The target is a DUF1566 domain-containing protein from Gammaproteobacteria.

Target sequence: MKGWILGLSLQLLAAPLLAEEVMTVIGPVQQIEVIEIGQGPNTAVDSCKDYSVSAEEVADFLRHAIVITNRQEHDWYLYGPCYATGTLTSRYGQWYWLLRNMGTGWLTPVTGETLVLGDPRQESSLEGD

Starting minibinder sequence: EIELEVELLLVTPDPSDKKKKTYYYAVGVIIIINEDGKESFYAVQVEIDEKKKKAIKKVEYKDKKGEEIELELEVKLEDGEIEAEVEIIKN

Every structure and binding outcome here comes from computation rather than measurement.

## Variant 1: L9Y, V29I, E39V

In the starting binder, the first incumbent, L9 rests against target I26 and Y92, V29 also meets Y92, and E39 forms a salt bridge with target R91. The L9Y, V29I and E39V variant, modelled with the target, is seemingly a weaker binder. It yields no reliable pose. Crowding near target Y92 or loss of the charge pair could be responsible.

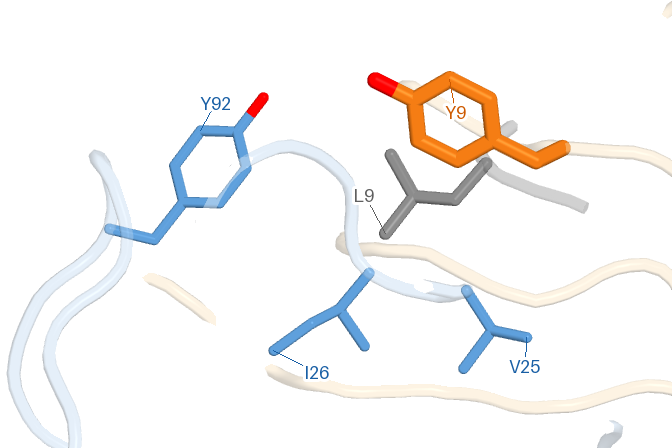
L9Y beside target V25, I26 and Y92, with the old side chain in gray, the new one in orange and target residues in blue. Here and below, any dashes link polar atoms that lie close in one sampled model; a bond that most other predictions lack is treated as absent in the text.

## Variant 2: Y42L

Y42, on the binder's third strand, lies against target T111 and G112. Once Y42L is in the sequence, predicted affinity is lower. Leucine keeps the T111 contact but not G112, and binder A43 parts from target W95. A flat ring probably covers the backbone at a glycine better than a branched side chain does.

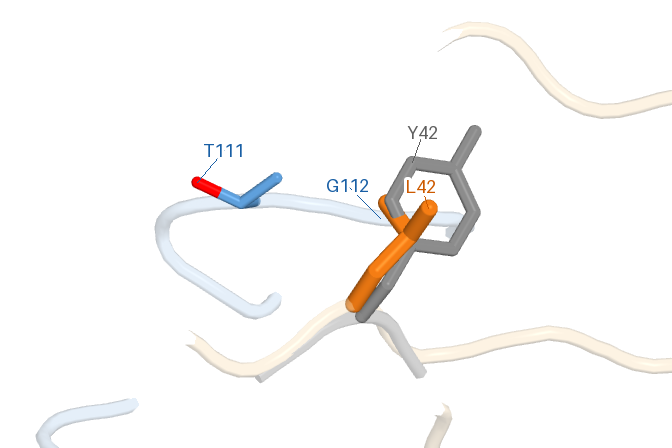
Y42L beside target T111 and G112.

## Variant 3: Y25F

Y25F removes the hydroxyl from a second-strand residue touching target I68 and T69. Scoring it suggests better predicted binding, and it becomes the incumbent. The pose shifts, leaving F25 without a steady contact, while binder Y24 reaches target R71 and binder A26 meets target V67 and I68. The benefit may come from this repositioning rather than from the ring itself.

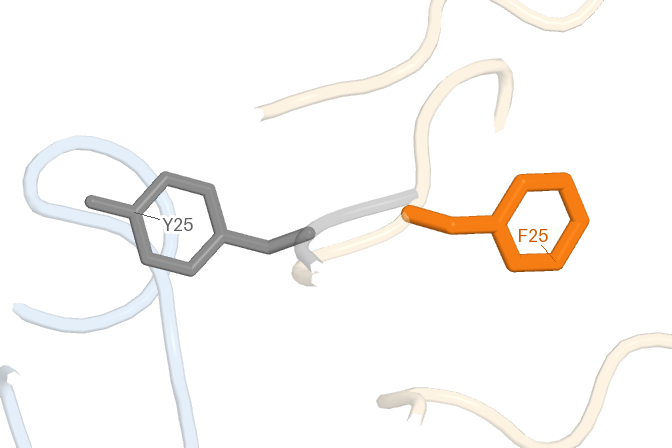
Y25F, with the old binder laid onto the new pose and no target residue near enough to draw.

## Variant 4: L10I, F41L, A43Y

Binder L10 touches target V25, and F41 lies on target R91 and Y92. Binder A43 sits against target W95 and P109 and makes backbone-to-backbone hydrogen bonds with T111 and E113. Set against the incumbent, the L10I, F41L and A43Y variant is predicted to bind far more weakly. No dependable pose emerges. Tyrosine may be too large for the alanine's site, though the three effects cannot be separated here.

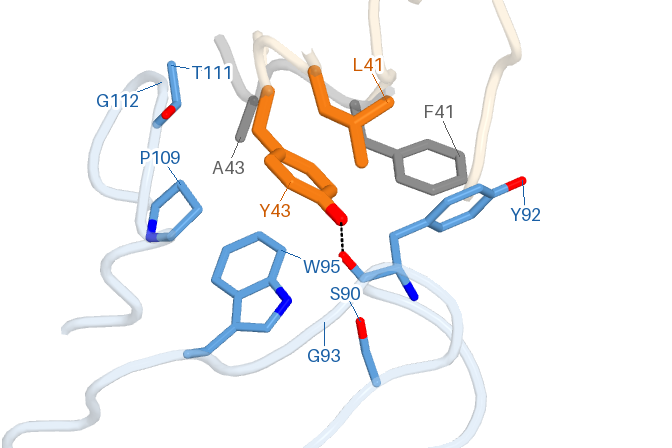
A43Y and F41L among target residues including Y92, W95, P109 and T111.

## Variant 5: T12L, E47W, K57Y

Binder T12 touches target I66 and hydrogen-bonds to the V67 backbone. Binder E47 meets target T69 and pairs with R71, while binder K57 pairs with target E113. The modelled T12L, E47W and K57Y variant appears a far weaker binder. In a shifted pose, W47 keeps the T69 contact, but L12 and Y57 find no stable partner. Added bulk apparently cannot repay a hydrogen bond and two salt bridges.

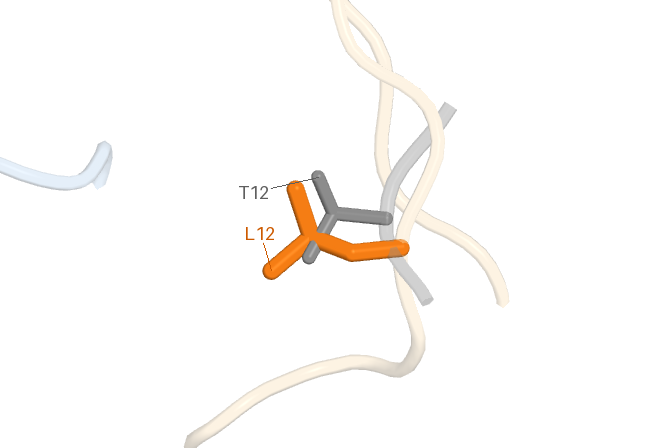
T12L, with the old binder laid onto the new pose and no target residue within drawing range.

## Variant 6: E7V, I30W, Y42L

Binder E7 hydrogen-bonds to target Y92, I30 touches target Y92 and W95, and Y42 covers target T111 and G112. With E7V, I30W and Y42L in place, affinity is expected to be much lower. The binder cannot be placed with confidence. Y42L is already unfavorable alone, and losing a hydrogen bond while adding bulk near target Y92 may compound the cost.

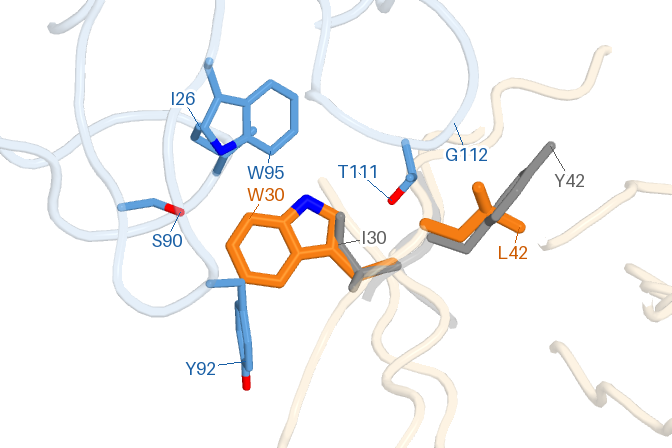
I30W and Y42L with target residues including Y92, W95, T111 and G112.

## Variant 7: P13K

P13, on the binder's first strand, only grazes target Q72. Scoring P13K points to poorer predicted binding. The lysine finds no lasting partner, and the pose moves: binder L9 and V29 gain target Y92, while binder Y24 and A26 lose target R71, V67 and I68. Proline's rigidity may help to hold this particular arrangement.

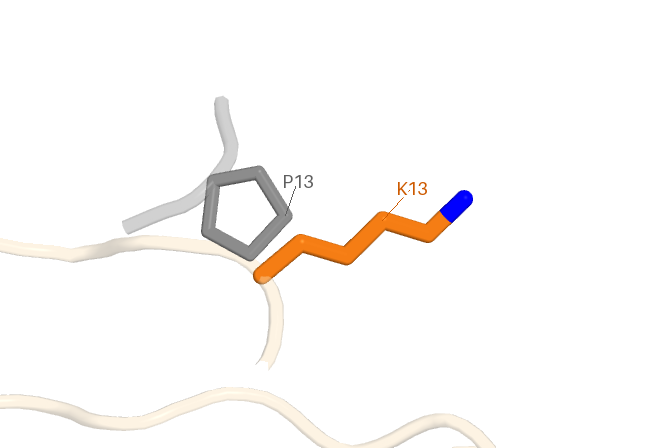
P13K, with the old binder laid onto the new pose and no target residue close enough to show.

## Variant 8: L10Q, P13K, S16D

Along the binder's first strand, L10 touches target V25, P13 grazes target Q72, and S16 has no steady contact. Compared with the incumbent, the L10Q, P13K and S16D variant is predicted to bind far more tightly, and all three replacements are carried forward with Y25F.

Binder Q10 lies against target V67 and hydrogen-bonds to its backbone, D16 rests on target R71, and K13 merely brushes target Q72. As the pose shifts, binder Y24 and A26 lose their contacts, L9 regains target Y92, and the unchanged D14 gains a salt bridge to target R71 and a hydrogen bond to Q72. These polar links plausibly explain the gain, although no single replacement can be credited. P13K, unfavorable alone, is at least accommodated in this company.

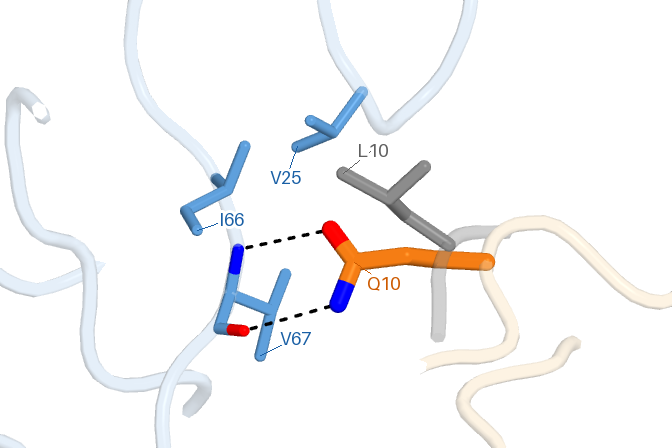
L10Q beside target V25, I66 and V67.

## Variant 9: I88L

I88, on the binder's sixth strand, makes no steady contact with the target. Modelled in the complex, the I88L variant seems no different as a binder, so the incumbent stays. Leucine makes no such contact either, consistent with a conservative replacement outside the interface.

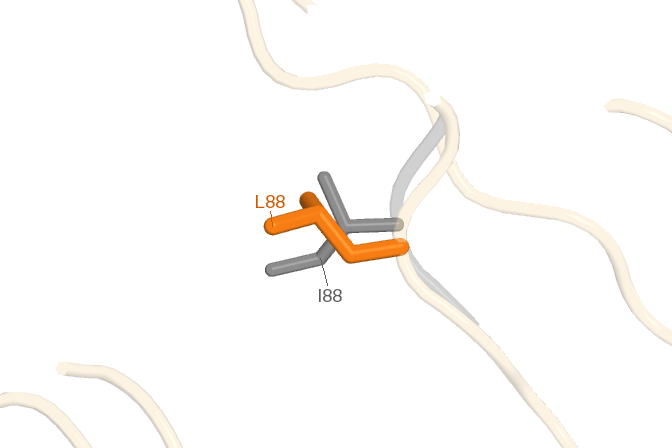
I88L, with no target residue near enough to draw.

## Variant 10: T12S, N34D, A43V

Binder T12 and N34 have no stable partners in the incumbent, whereas A43 sits against target W95 and P109. Once T12S, N34D and A43V are introduced, predicted affinity is about unchanged, and none is kept. S12 and D34 remain unengaged. V43 preserves the packing and both backbone bonds and also reaches target L115, so the site seems to accept a slightly larger side chain.

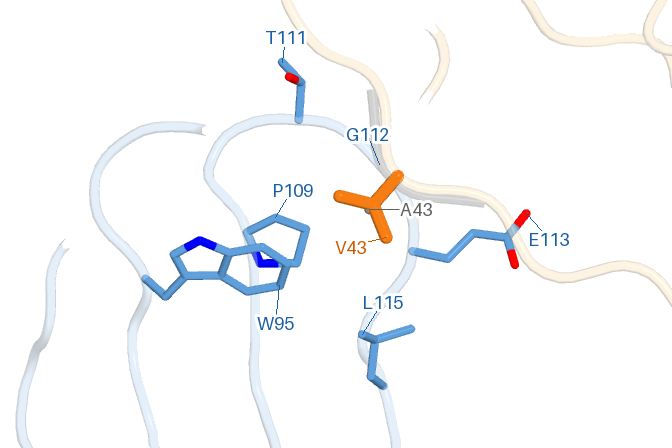
A43V among target W95, P109, T111, G112, E113 and L115.

## Variant 11: D14N, F41L, V44Y

Binder D14 engages target R71 and Q72, F41 lies on target R91 and Y92 with a backbone bond to T111, and V44 skims target E113. Scoring D14N, F41L and V44Y suggests much poorer computed binding. N14 loses both partners, L41 touches only target Y92 and W95, and Y44 stays marginal. Removing the charge that faces target R71 is a likely cost, perhaps alongside the lost ring at binder position 41.

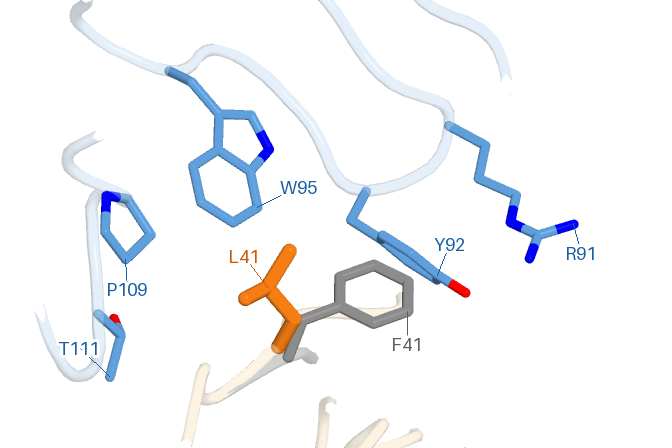
F41L beside target R91, Y92, W95, P109 and T111.

## Variant 12: Q10Y, D14N, E47L

Binder Q10 bonds to the backbone of target V67, D14 holds target R71 and Q72, and E47 just reaches target T69. Against the incumbent, the Q10Y, D14N and E47L variant is predicted to bind far more weakly. Y10 meets target V25 and V67 without the hydrogen bond, N14 only brushes target Q72, and L47 is unengaged. Binder P15 and D16 also lose target R71, suggesting that this polar network unravels as a unit.

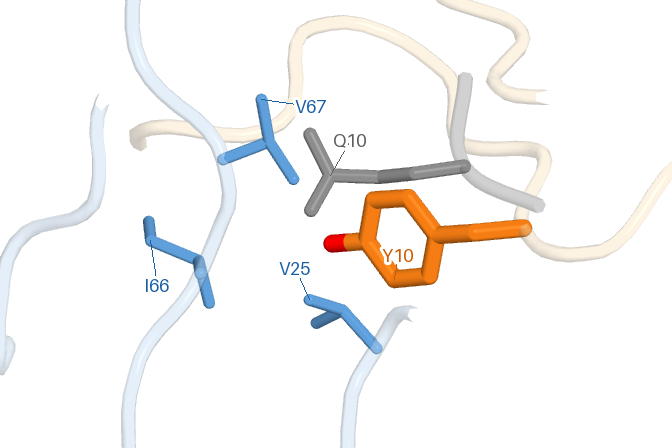
Q10Y beside target V25, I66 and V67.

## Variant 13: F25L, K58E, I88L

In the incumbent's pose, binder F25 lies across target V67, I68 and T69, while binder K58 and I88 lack steady contacts. The F25L, K58E and I88L variant, modelled with the target, seems an equivalent binder and is not adopted. L25 reaches the same three residues and the other two positions stay unengaged, which probably explains the tie.

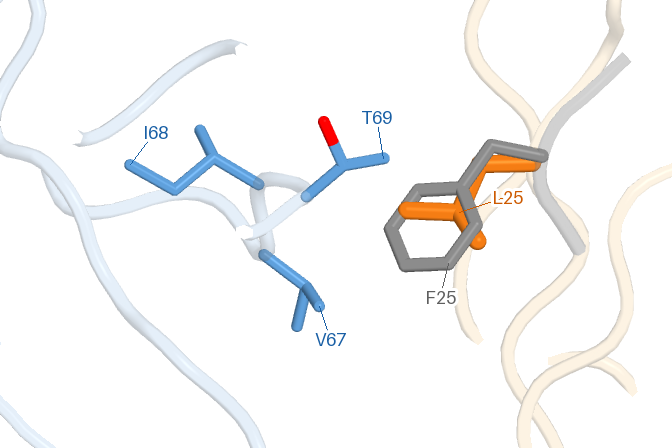
F25L beside target V67, I68 and T69.

## Variant 14: D14N, F41N, K57G

Binder D14 and K57 form salt bridges with target R71 and E113 respectively, and F41 covers target R91 and Y92. With D14N, F41N and K57G in the sequence, expected affinity is far lower. There is no trustworthy pose to inspect, but removing two charges and an aromatic ring plausibly weakens three anchors at once.

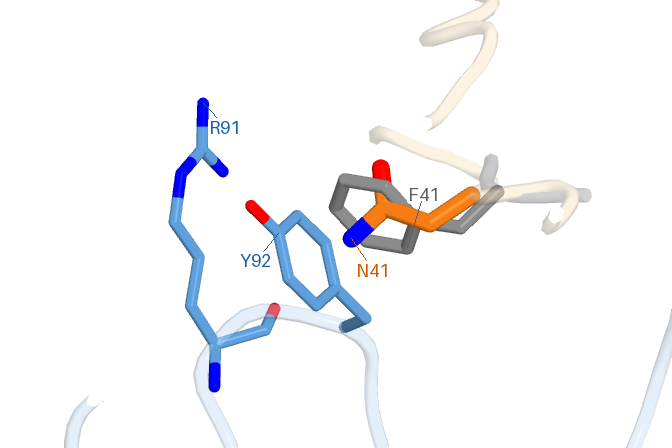
F41N near target R91 and Y92, with the variant laid onto the earlier design's pose.

## Variant 15: E7D, K13M, V27L

Binder E7 pairs with target R91 and hydrogen-bonds to Y92, K13 grazes target Q72, and V27 touches target V67 and L115. Scoring E7D, K13M and V27L indicates poorer predicted binding. D7 keeps target Y92 but loses the salt bridge, and L27 keeps only target L115. The M13 backbone bonds to target Q72, binder D14 trades Q72 for target T69, and F25 loses target V67 and I68. Aspartate may be too short, and leucine may disturb neighboring packing.

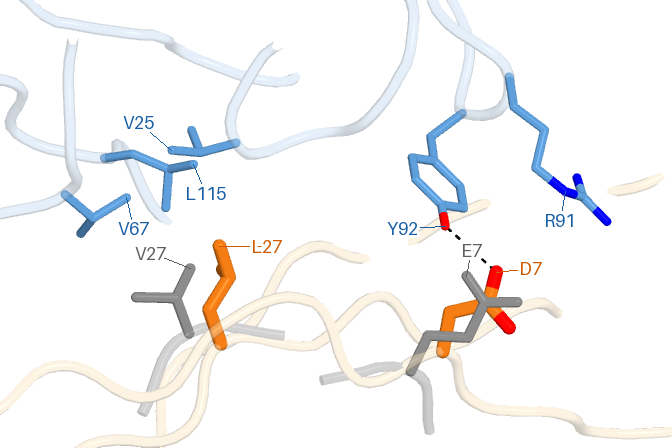
E7D and V27L with target V25, V67, R91, Y92 and L115.

## Variant 16: F25L

Here F25L alone replaces the binder ring lying on target V67, I68 and T69. Variant and incumbent are predicted to bind about equally, and phenylalanine stays. Leucine again retains all three contacts, so this patch appears to accept a nonpolar side chain whether or not it is aromatic.

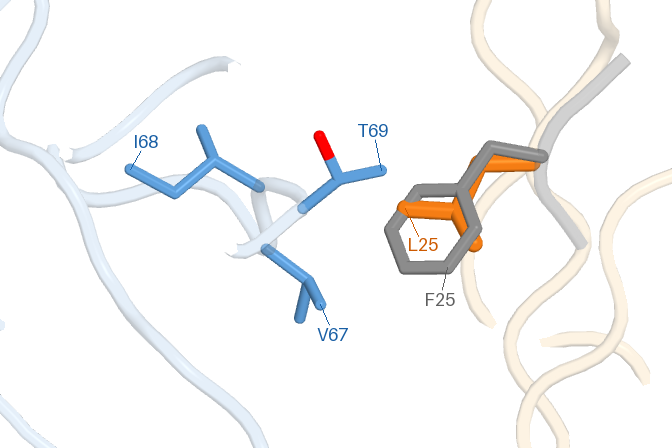
The single replacement F25L against target V67, I68 and T69.

## Variant 17: A43Y

Binder A43 faces target W95 and P109 while its backbone pairs with target T111 and E113. The A43Y variant, modelled in the complex, is seemingly a far weaker binder. Tyrosine touches target I26, Y92 and W95 and bonds to the I26 backbone, but gives up P109 and the T111 bond. Binder E7 loses target R91 and Y92, and L9 loses target I26. The ring apparently wins its contacts by displacing more valuable ones.

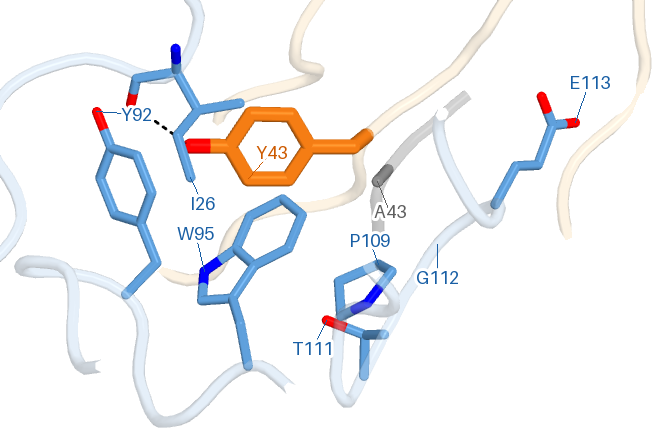
A43Y among target residues including I26, Y92, W95, P109 and T111.

## Variant 18: E7Y, V29L, A43K

Binder E7 engages target R91 and Y92, V29 leans on the same tyrosine, and A43 fits against target W95 and P109. Once E7Y, V29L and A43K are present, computed affinity is much lower. No reliable pose is available to explain the drop. A long, charged lysine probably suits the snug nonpolar site poorly, and tyrosine cannot replace glutamate in a salt bridge.

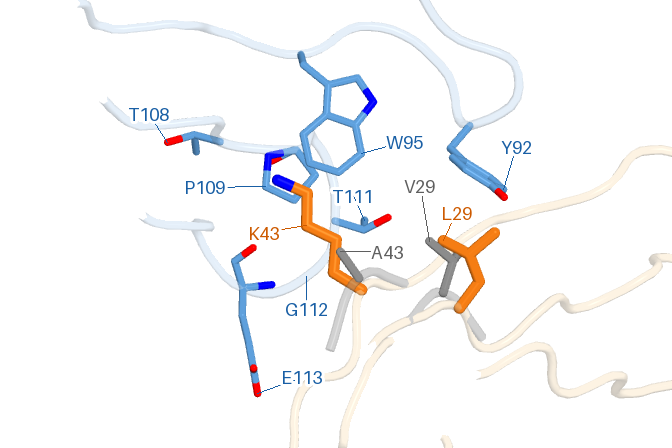
A43K and V29L near target residues including Y92, W95 and P109, with the variant laid onto the earlier design's pose.

## The final design and the target's preferences

The best design is variant 8, which carries L10Q, P13K, S16D and Y25F. It is predicted to bind far better than the start, with a confidently modelled interface.

Final sequence: EIELEVELLQVTKDPDDKKKKTYYFAVGVIIIINEDGKESFYAVQVEIDEKKKKAIKKVEYKDKKGEEIELELEVKLEDGEIEAEVEIIKN

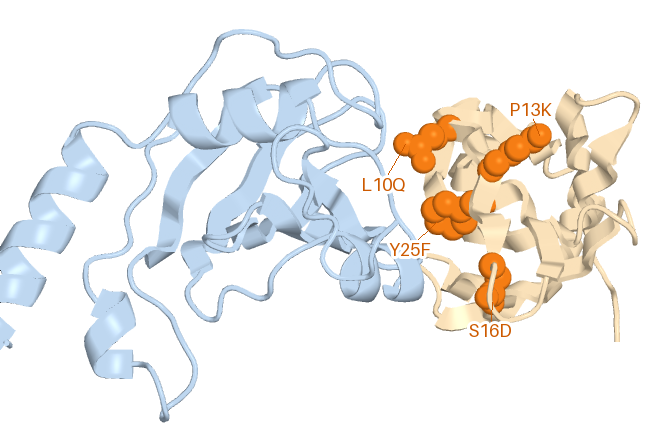
The whole final complex, with the target in pale blue, the binder in pale orange and side chains that differ from the start as orange spheres.

The predictions favor a binder whose third strand pairs with the target backbone at T111 and E113. Binder position 43 should be small, alanine or valine, against target W95 and P109. Tyrosine is preferred to leucine at 42, and phenylalanine seems preferable at 41, although it is replaced only in combinations. Nonpolar binder residues L9, V27 and V29 cover target I26, V67, Y92 and L115, and either phenylalanine or leucine serves at binder position 25.

Around this packing, the models favor matched polar partners: binder Q10 at the target V67 backbone, D14 and D16 near target R71, E7 and E39 at target R91, and K57 at target E113. Every variant containing D14N fares far worse, though none isolates it. The predictions argue against bulk at binder position 43, and against trading these salt bridges and hydrogen bonds for extra hydrophobic surface.